# Designing a minibinder against an Lrp/AsnC family regulator

The target is a bacterial transcriptional regulator of the Lrp/AsnC family, and the sequence here may cover just one domain of it. The site is a face of beta strands carrying hydrophobic and charged side chains, with an acidic loop alongside.

Target sequence: MNNYITIMYTNISREEQLSEVSACLSVFTDINDWTIDFGDIDKVLRISSRKEIDGQVSNALREVGLMSTVKEVFPC

Starting design, a helical minibinder of 87 residues: MSSEELIRRLVKDKKDREEFIRVMREMLEGRESGESEEEFINRLRILARIARREGYSAEEVERLLRMFFPSRRKVKLIKEVVREIYQ

Backbone model:
Amino acid sequence: MNNYITIMYTNISREEQLSEVSACLSVFTDINDWTIDFGDIDKVLRISSRKEIDGQVSNALREVGLMSTVKEVFPC
Amino acid sequence: MSSEELIRRLVKDKKDREEFIRVMREMLEGRESGESEEEFINRLRILARIARREGYSAEEVERLLRMFFPSRRKVKLIKEVVREIYQ
Repeated sequence: MNNYITIMYTNISREEQLSEVSACLSVFTDINDWTIDFGDIDKVLRISSRKEIDGQVSNALREVGLMSTVKEVFPC
Repeated sequence: MSSEELIRRLVKDKKDREEFIRVMREMLEGRESGESEEEFINRLRILARIARREGYSAEEVERLLRMFFPSRRKVKLIKEVVREIYQ
């Protein structure tokens, strides 16, 4: 089974934003799960998925006013 | 798939992989509990020594670590420690 780990640095700094992020990402049926690390300045969004979705996720986040930068995609 | 399940898959062919997995688990738990940077570095050194002993290339261990500790600061520390241990 193919899996991808996508690493994004974001400006998603507050836990109350998690419901907005969840709504945004819920349309991507290929996403297995995701987390945000609020403990680092980069506010890393880590996404596990069955397909490469970095561009689509980046666009979706931008449309709701959240900034993100794809830093690395790991096929695994 | 949980982080531990992914780690086990990625190292399934390695001899003595249970010690590697244990230290990775401790590092992930420390991340969740707000461990200090010094604690992270200490565990990172232990992990790198295990990885070198088990025949991981520097590139393999760096890649695996970046998958779970991808912030800029942690990636910098990973590269520095791996270089130190693998020299």

All structures and binding changes below are computational predictions, and none has been checked by experiment.

At the start, binder helix 4 lies against target Phe74, Cys76 and Arg46, while helix 1 touches target Ile5. The loop after helix 4 and the beginning of helix 5 meet target Tyr9, Asp40 and Asp42. Every swap is in the binder, and each mutant is built on the running best and compared with it.

## The helices and the strand face

Asp16→Asn leaves predicted binding about where it was. Position 16 is in helix 2, and neither the acid nor its neutral amide makes steady contact with the target, so the charge seems to matter little. The starting design remains the running best.

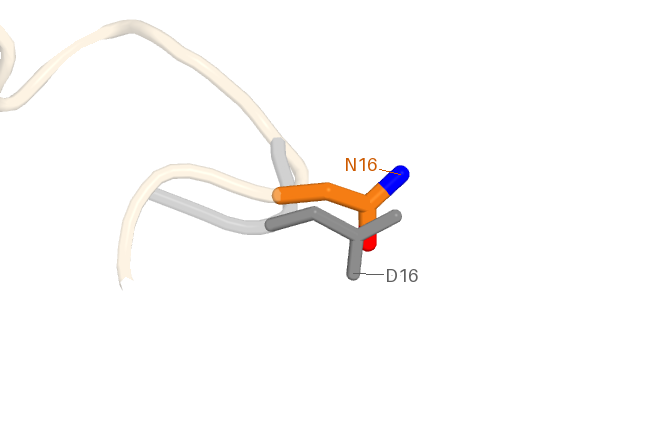
Asp16→Asn, with no target residue near enough to draw; close-ups show old side chains in gray, new ones in orange and target residues in blue. Here and below, any dashes link polar atoms that lie close in one sampled model; only those that persist from model to model count as bonds in the text.

Arg63→Gln + Met67→Leu gives a large predicted loss. Both positions are in helix 4. Gln63 still packs on target Phe74 but lacks the arginine's hydrogen bond to the backbone of target Pro75. Leu67 keeps the backbone hydrogen bond to target Arg46 and the contact with Phe74, but trades target Cys76 for Ile5. Binder Arg66 also comes off Phe74. The longer original side chains may fit this patch better, though the blame cannot be divided between the swaps.

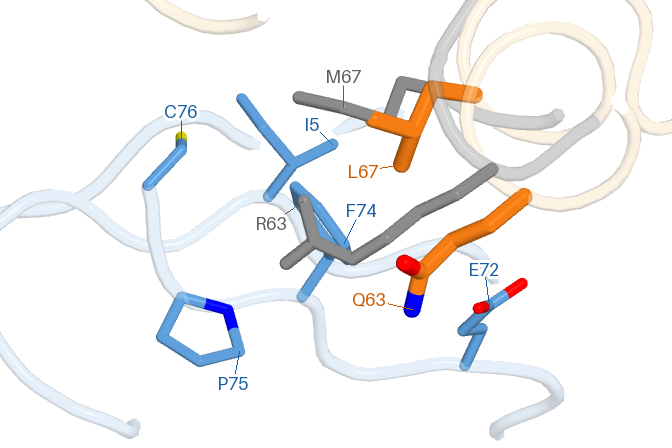
Arg63→Gln + Met67→Leu, with target Ile5, Glu72, Phe74, Pro75 and Cys76.

With Ser3→Asp + Ile41→Val, the prediction hardly moves. Ser3 in helix 1 only grazes target Arg46, whereas Asp3 forms a salt bridge with it. Position 41, in helix 3, has no steady target contact either way. The new charge pair may be worth little, since exposed salt bridges compete with water, or the valine may offset it. Neither swap is kept.

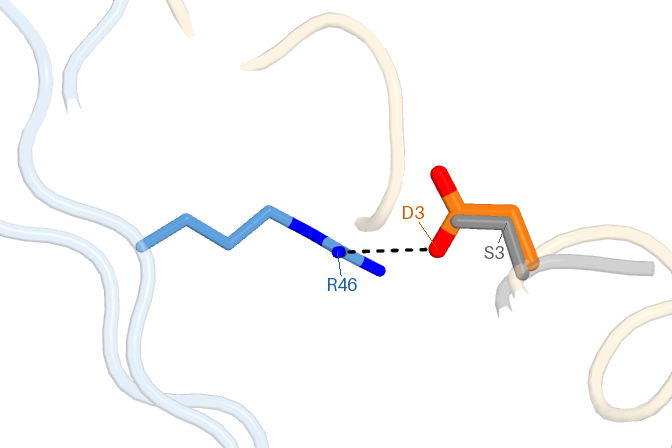
Ser3→Asp beside target Arg46.

Leu6→Ala + Phe68→Tyr comes out as a predicted loss. Leu6 in helix 1 rests on target Ile5, and the much shorter alanine makes no steady contact. In helix 4, Tyr68 lies against target Arg46 just as phenylalanine does. The missing hydrophobic contact is the visible difference, but the added hydroxyl could also carry a cost.

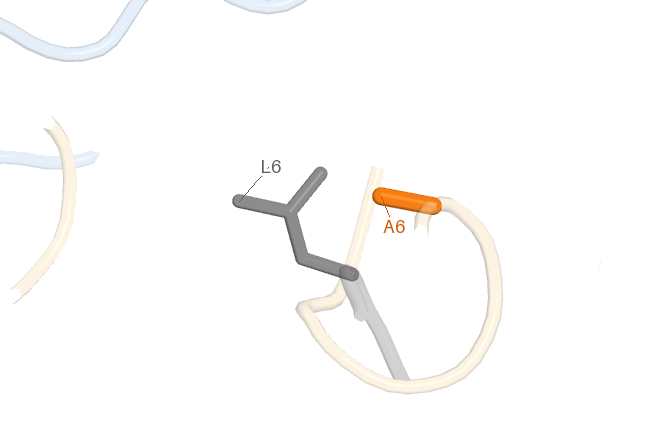
Leu6→Ala, with the old binder laid onto the new pose and no target residue close enough to draw.

## The loop and the start of helix 5

Pro70→Asp + Ser71→Ala brings a large predicted loss. In the running best, Pro70 sits on target Ile7 and Val44 and makes a backbone hydrogen bond to target Tyr9, while Ser71 hydrogen-bonds to target Asp40. The mutant cannot be placed on the target with confidence. Aspartate puts a negative charge near both hydrophobic and acidic residues, and alanine removes a hydrogen-bonding hydroxyl. Either could be responsible.

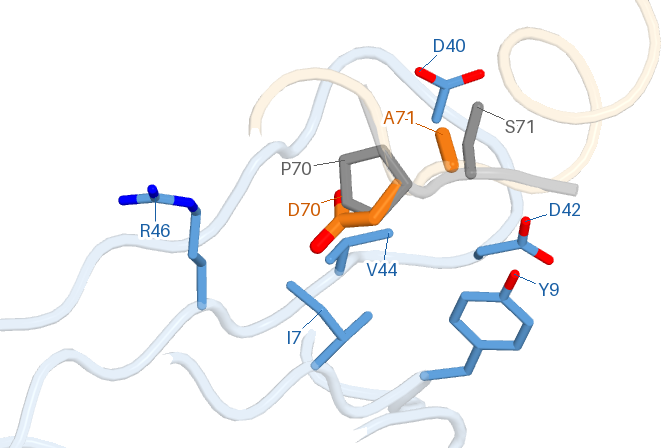
Pro70→Asp + Ser71→Ala laid onto the earlier pose, with target Ile7, Tyr9, Asp40, Asp42, Val44 and Arg46.

Pro70→Gly yields a predicted gain. Glycine gives up the packing on target Ile7 and Val44 but keeps the backbone hydrogen bond to Tyr9. Elsewhere, binder Arg73 forms a salt bridge with target Asp40, binder Lys74 forms one with target Asp37, and binder Arg31 comes to rest against Asp37. Proline restricts the backbone and glycine frees it, so the loop may now let these basic residues settle closer to the acids, without the opposing charge that aspartate would add. This mutant becomes the running best.

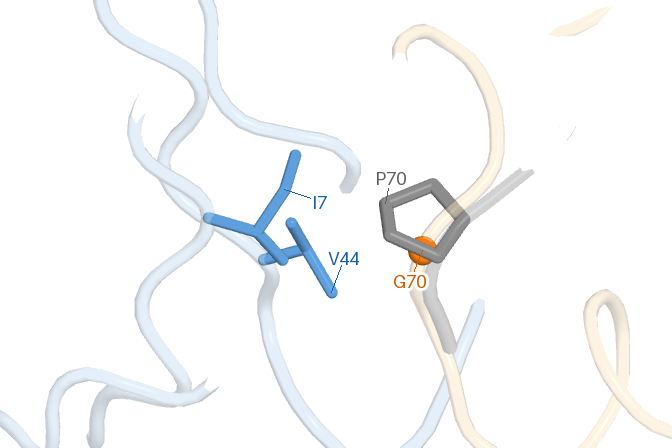
Pro70→Gly beside target Ile7 and Val44.

For Arg72→Leu, the result is a large predicted loss. Arg72, at the start of helix 5, packs on target Tyr9 and holds target Asp42 through both a salt bridge and a backbone hydrogen bond. With leucine, no reliable binding arrangement emerges. Leucine could in principle lie against a tyrosine, but it has no charge to offer Asp42, which is the likely problem.

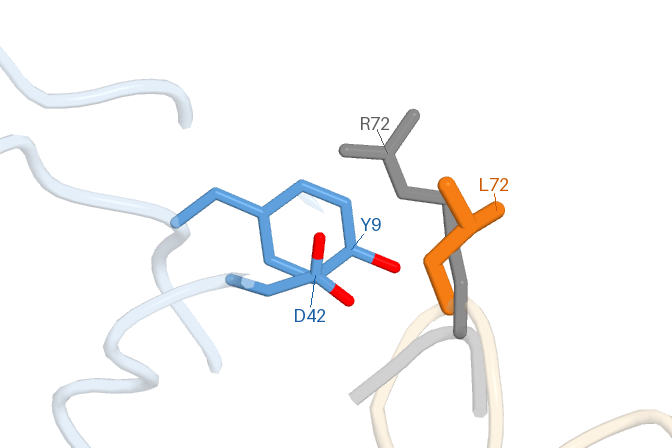
Arg72→Leu with target Tyr9 and Asp42.

## Around target Arg46 and Asp40

Phe68→Val registers a predicted loss. The phenylalanine ring offers a broad surface to target Arg46, and the small, branched valine scarcely reaches it. Binder Ser3 picks up a hydrogen bond to Arg46, apparently too little to compensate. Valine is also a relatively poor helix former, which may count in helix 4.

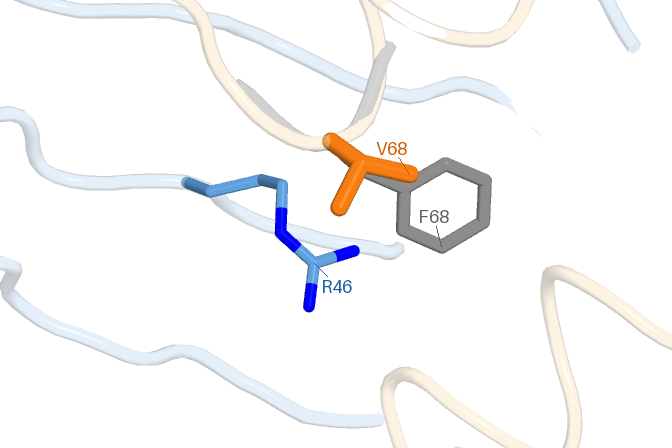
Phe68→Val next to target Arg46.

Ser3→Tyr + Arg73→Met leads to a large predicted loss. The pair puts a bulky ring where serine just brushes target Arg46, and removes the charge that pairs Arg73 with target Asp40. The model no longer settles on a dependable complex. Crowding at position 3 and a weaker attraction to the acidic loop are both plausible causes.

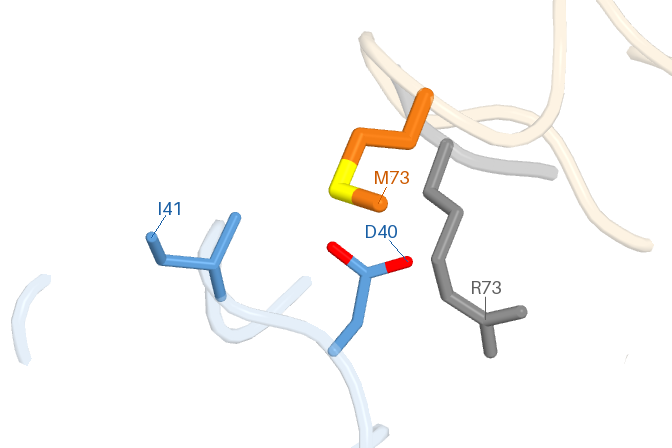
Arg73→Met with target Asp40 and Ile41.

Phe68→Leu makes no clear difference to predicted binding. Like valine, leucine has only marginal contact with target Arg46, and binder Ser3 again hydrogen-bonds to that arginine. The backbone of binder Met1 also gains a hydrogen bond to target Ser48. Leucine's larger hydrophobic side chain and better fit in a helix may explain why it is tolerated where valine is not. The running best keeps Phe68.

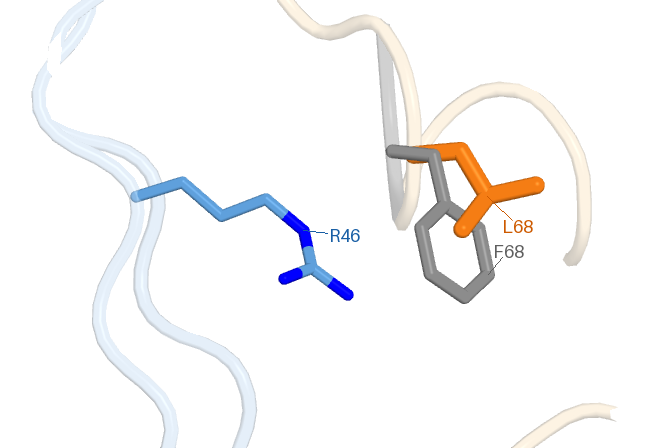
Phe68→Leu next to target Arg46.

## Helix 4 and the acidic residues

Val61→Ala produces a predicted gain. Position 61 is in helix 4, and neither side chain has steady contact with the target. The new contact appears elsewhere, with binder Leu6 now packing on target Cys76. Alanine favors helices and takes less room, so it may let the binder's helices settle slightly differently, but the contacts alone do not establish a cause. Ala61 joins Gly70 in the running best.

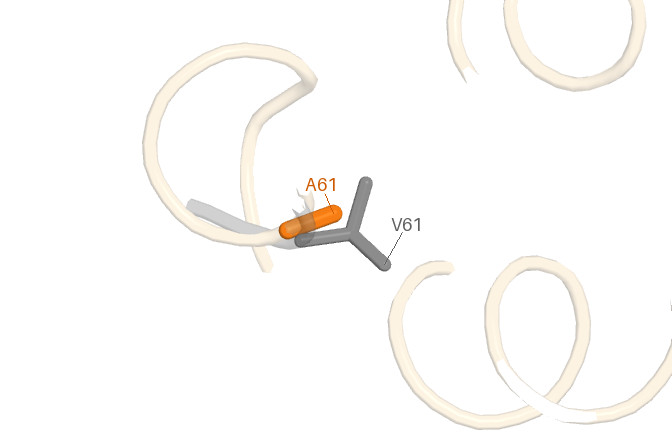
Val61→Ala, with no target residue within drawing range.

A large predicted loss follows Arg66→Tyr + Lys74→Tyr. Arg66 in helix 4 forms a salt bridge with target Glu72 and leans on target Phe74. Binder Lys74 in helix 5 pairs with target Asp37 and Asp40. The tyrosines remove positive charge at both places and add rigid bulk, and the binder's position becomes uncertain. The cost of each swap is unknown.

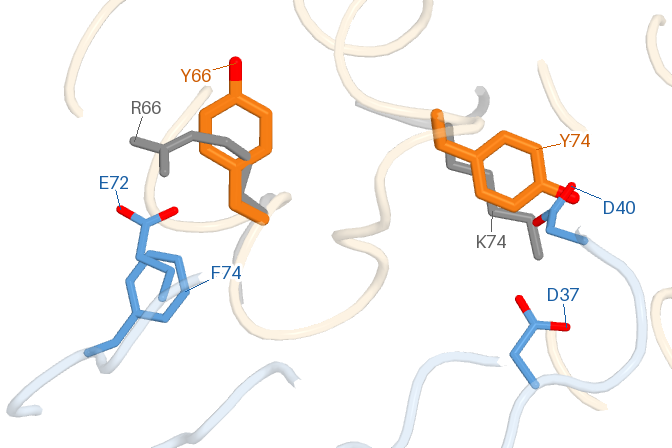
Arg66→Tyr + Lys74→Tyr laid onto the earlier pose, with target Asp37, Asp40, Glu72 and Phe74.

Arg66→Glu on its own also shows a large predicted loss. The partner of target Glu72 is now another acid, and the shorter side chain has less surface to lay on target Phe74. No trustworthy placement is found. Turning attraction into repulsion is the likely reason, and this single swap shows that position 66 is sensitive in its own right.

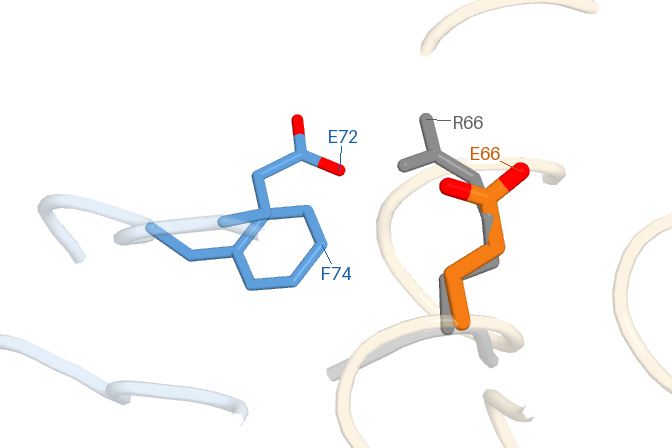
Arg66→Glu with target Glu72 and Phe74.

Ser71→Arg results in a large predicted loss. In the running best, this loop serine hydrogen-bonds to target Asp40 and fits against both Asp40 and Asp42. Arginine has the complementary charge, yet the mutant fails to dock convincingly. The position probably needs a small side chain, with too little room for arginine whatever its charge.

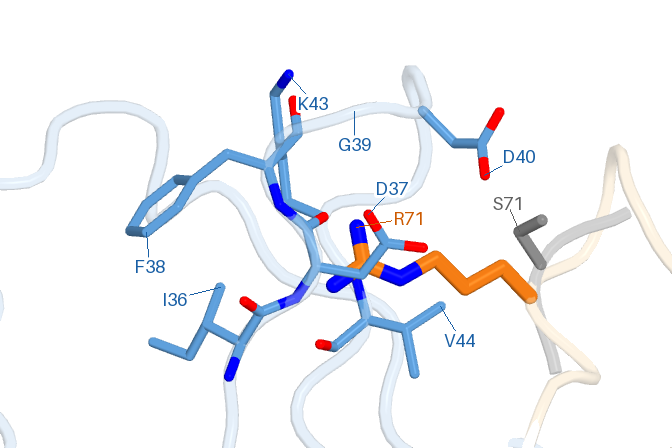
Ser71→Arg laid onto the earlier pose, with target Ile36, Asp37, Phe38, Gly39, Asp40, Lys43 and Val44.

## Around target Cys76 and Arg46

Ser3→Asp + Leu10→Tyr delivers a predicted gain. Both positions are in helix 1. Asp3 again replaces a glancing contact with a salt bridge to target Arg46. Leu10 has no steady target contact, while the longer Tyr10 reaches target Cys76 and packs on it. The earlier neutral result with Asp3 hints that tyrosine matters here, but that mutant had a different background and another accompanying swap, so neither swap is isolated. Both enter the running best.

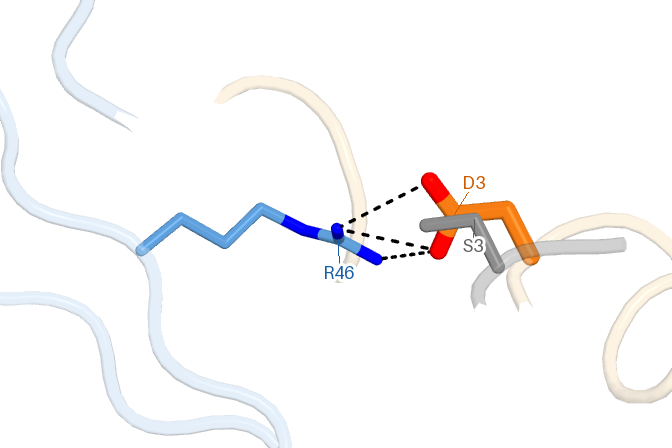
Ser3→Asp beside target Arg46.

Met67→Phe comes back as a large predicted loss. Met67 packs on target Phe74 and Cys76, with its backbone hydrogen-bonded to target Arg46. Phenylalanine is also hydrophobic, but it leaves the binding geometry unresolved. A slim, flexible methionine may fit where a rigid ring cannot. That would also agree with the earlier loss involving branched Leu67, although that mutant carried another swap.

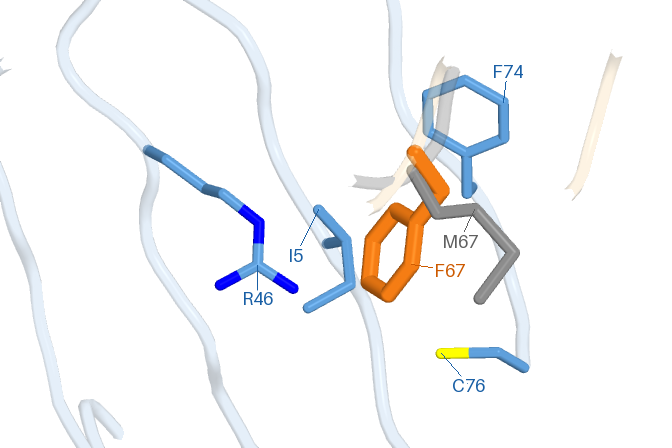
Met67→Phe laid onto the earlier pose, with target Ile5, Arg46, Phe74 and Cys76.

With Phe68→His, the outcome is a predicted loss. Histidine hydrogen-bonds to target Arg46 instead of packing on it. Binder Tyr10 also loses target Cys76, and binder Arg73 loses its salt bridge to target Asp40, suggesting a wider shift. Taken with valine and leucine, this points to a preference for a sizeable nonpolar side chain at position 68.

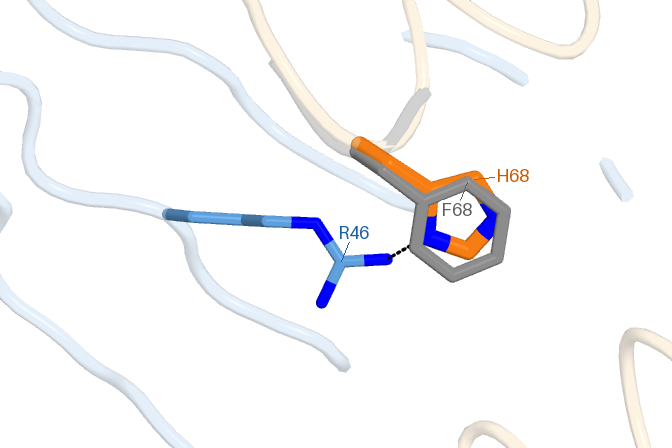
Phe68→His next to target Arg46.

## Helix 5 and the acidic loop

Arg72→Met + Arg73→Asn causes a large predicted loss. Met72 preserves the packing on target Tyr9 and the backbone hydrogen bond to target Asp42, but cannot form the salt bridge. Asn73 drops the salt bridge to target Asp40 and only skims Asp42. Binder Ser71 gains contact with target Val44, while binder Phe68 comes off Arg46 and binder Gly70 loses its hydrogen bond to Tyr9. As with Leu72, the likely lesson is that hydrophobic contact cannot replace positive charge here, though both swaps may contribute.

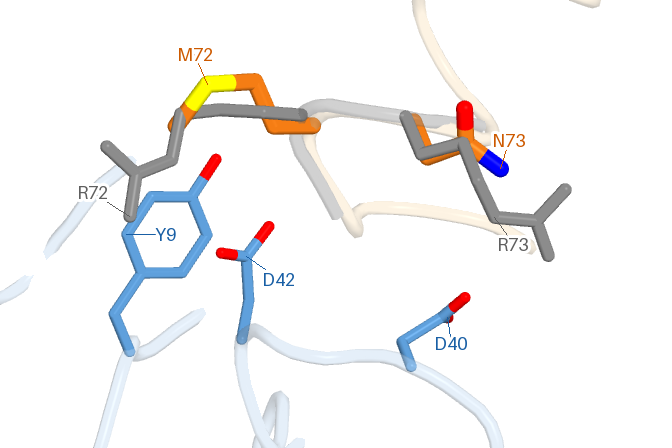
Arg72→Met + Arg73→Asn with target Tyr9, Asp40 and Asp42.

## What this target wants from a binder

The best design overall carries Ser3→Asp + Leu10→Tyr + Val61→Ala + Pro70→Gly. It shows a large predicted gain over the start, and its interface is modelled with confidence.

Final sequence: MSDEELIRRYVKDKKDREEFIRVMREMLEGRESGESEEEFINRLRILARIARREGYSAEEAERLLRMFFGSRRKVKLIKEVVREIYQ

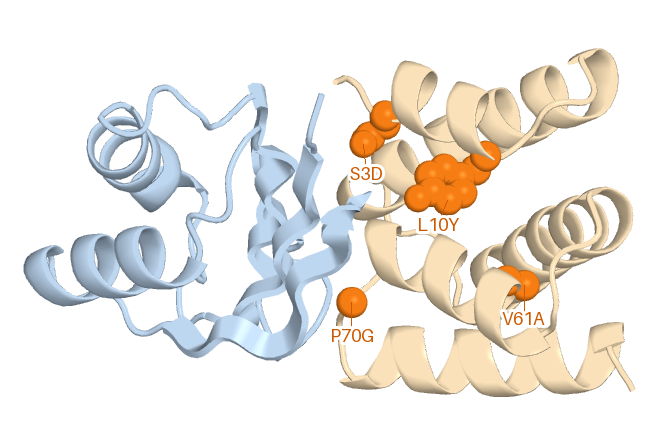
The whole final complex, with the target in pale blue, the binder in pale orange and side chains that differ from the start as orange spheres.

The predictions favor positive charge facing the target's acids. Binder Arg66 pairs with target Glu72, and binder Arg72 with target Asp42, and single swaps support both. Binder Arg73 and Lys74 serve target Asp40 and Asp37, though they were only changed in pairs of swaps.

On the strand face, the predictions favor closely fitted packing. Binder Met67 and Arg63 cover target Phe74, while Met67, Leu6 and Tyr10 gather around target Cys76. Target Arg46 is best met by a sizeable nonpolar residue at position 68, phenylalanine or leucine, and it also accepts a salt bridge from binder Asp3.

Small residues are favored in the loop, with flexible Gly70 and hydrogen-bonding Ser71, and away from the contact surface at Ala61. The swaps to avoid, by these predictions, are those that neutralize Arg72, reverse the charge at 66, add bulk at 71, put a ring at 67, or make 68 small or polar.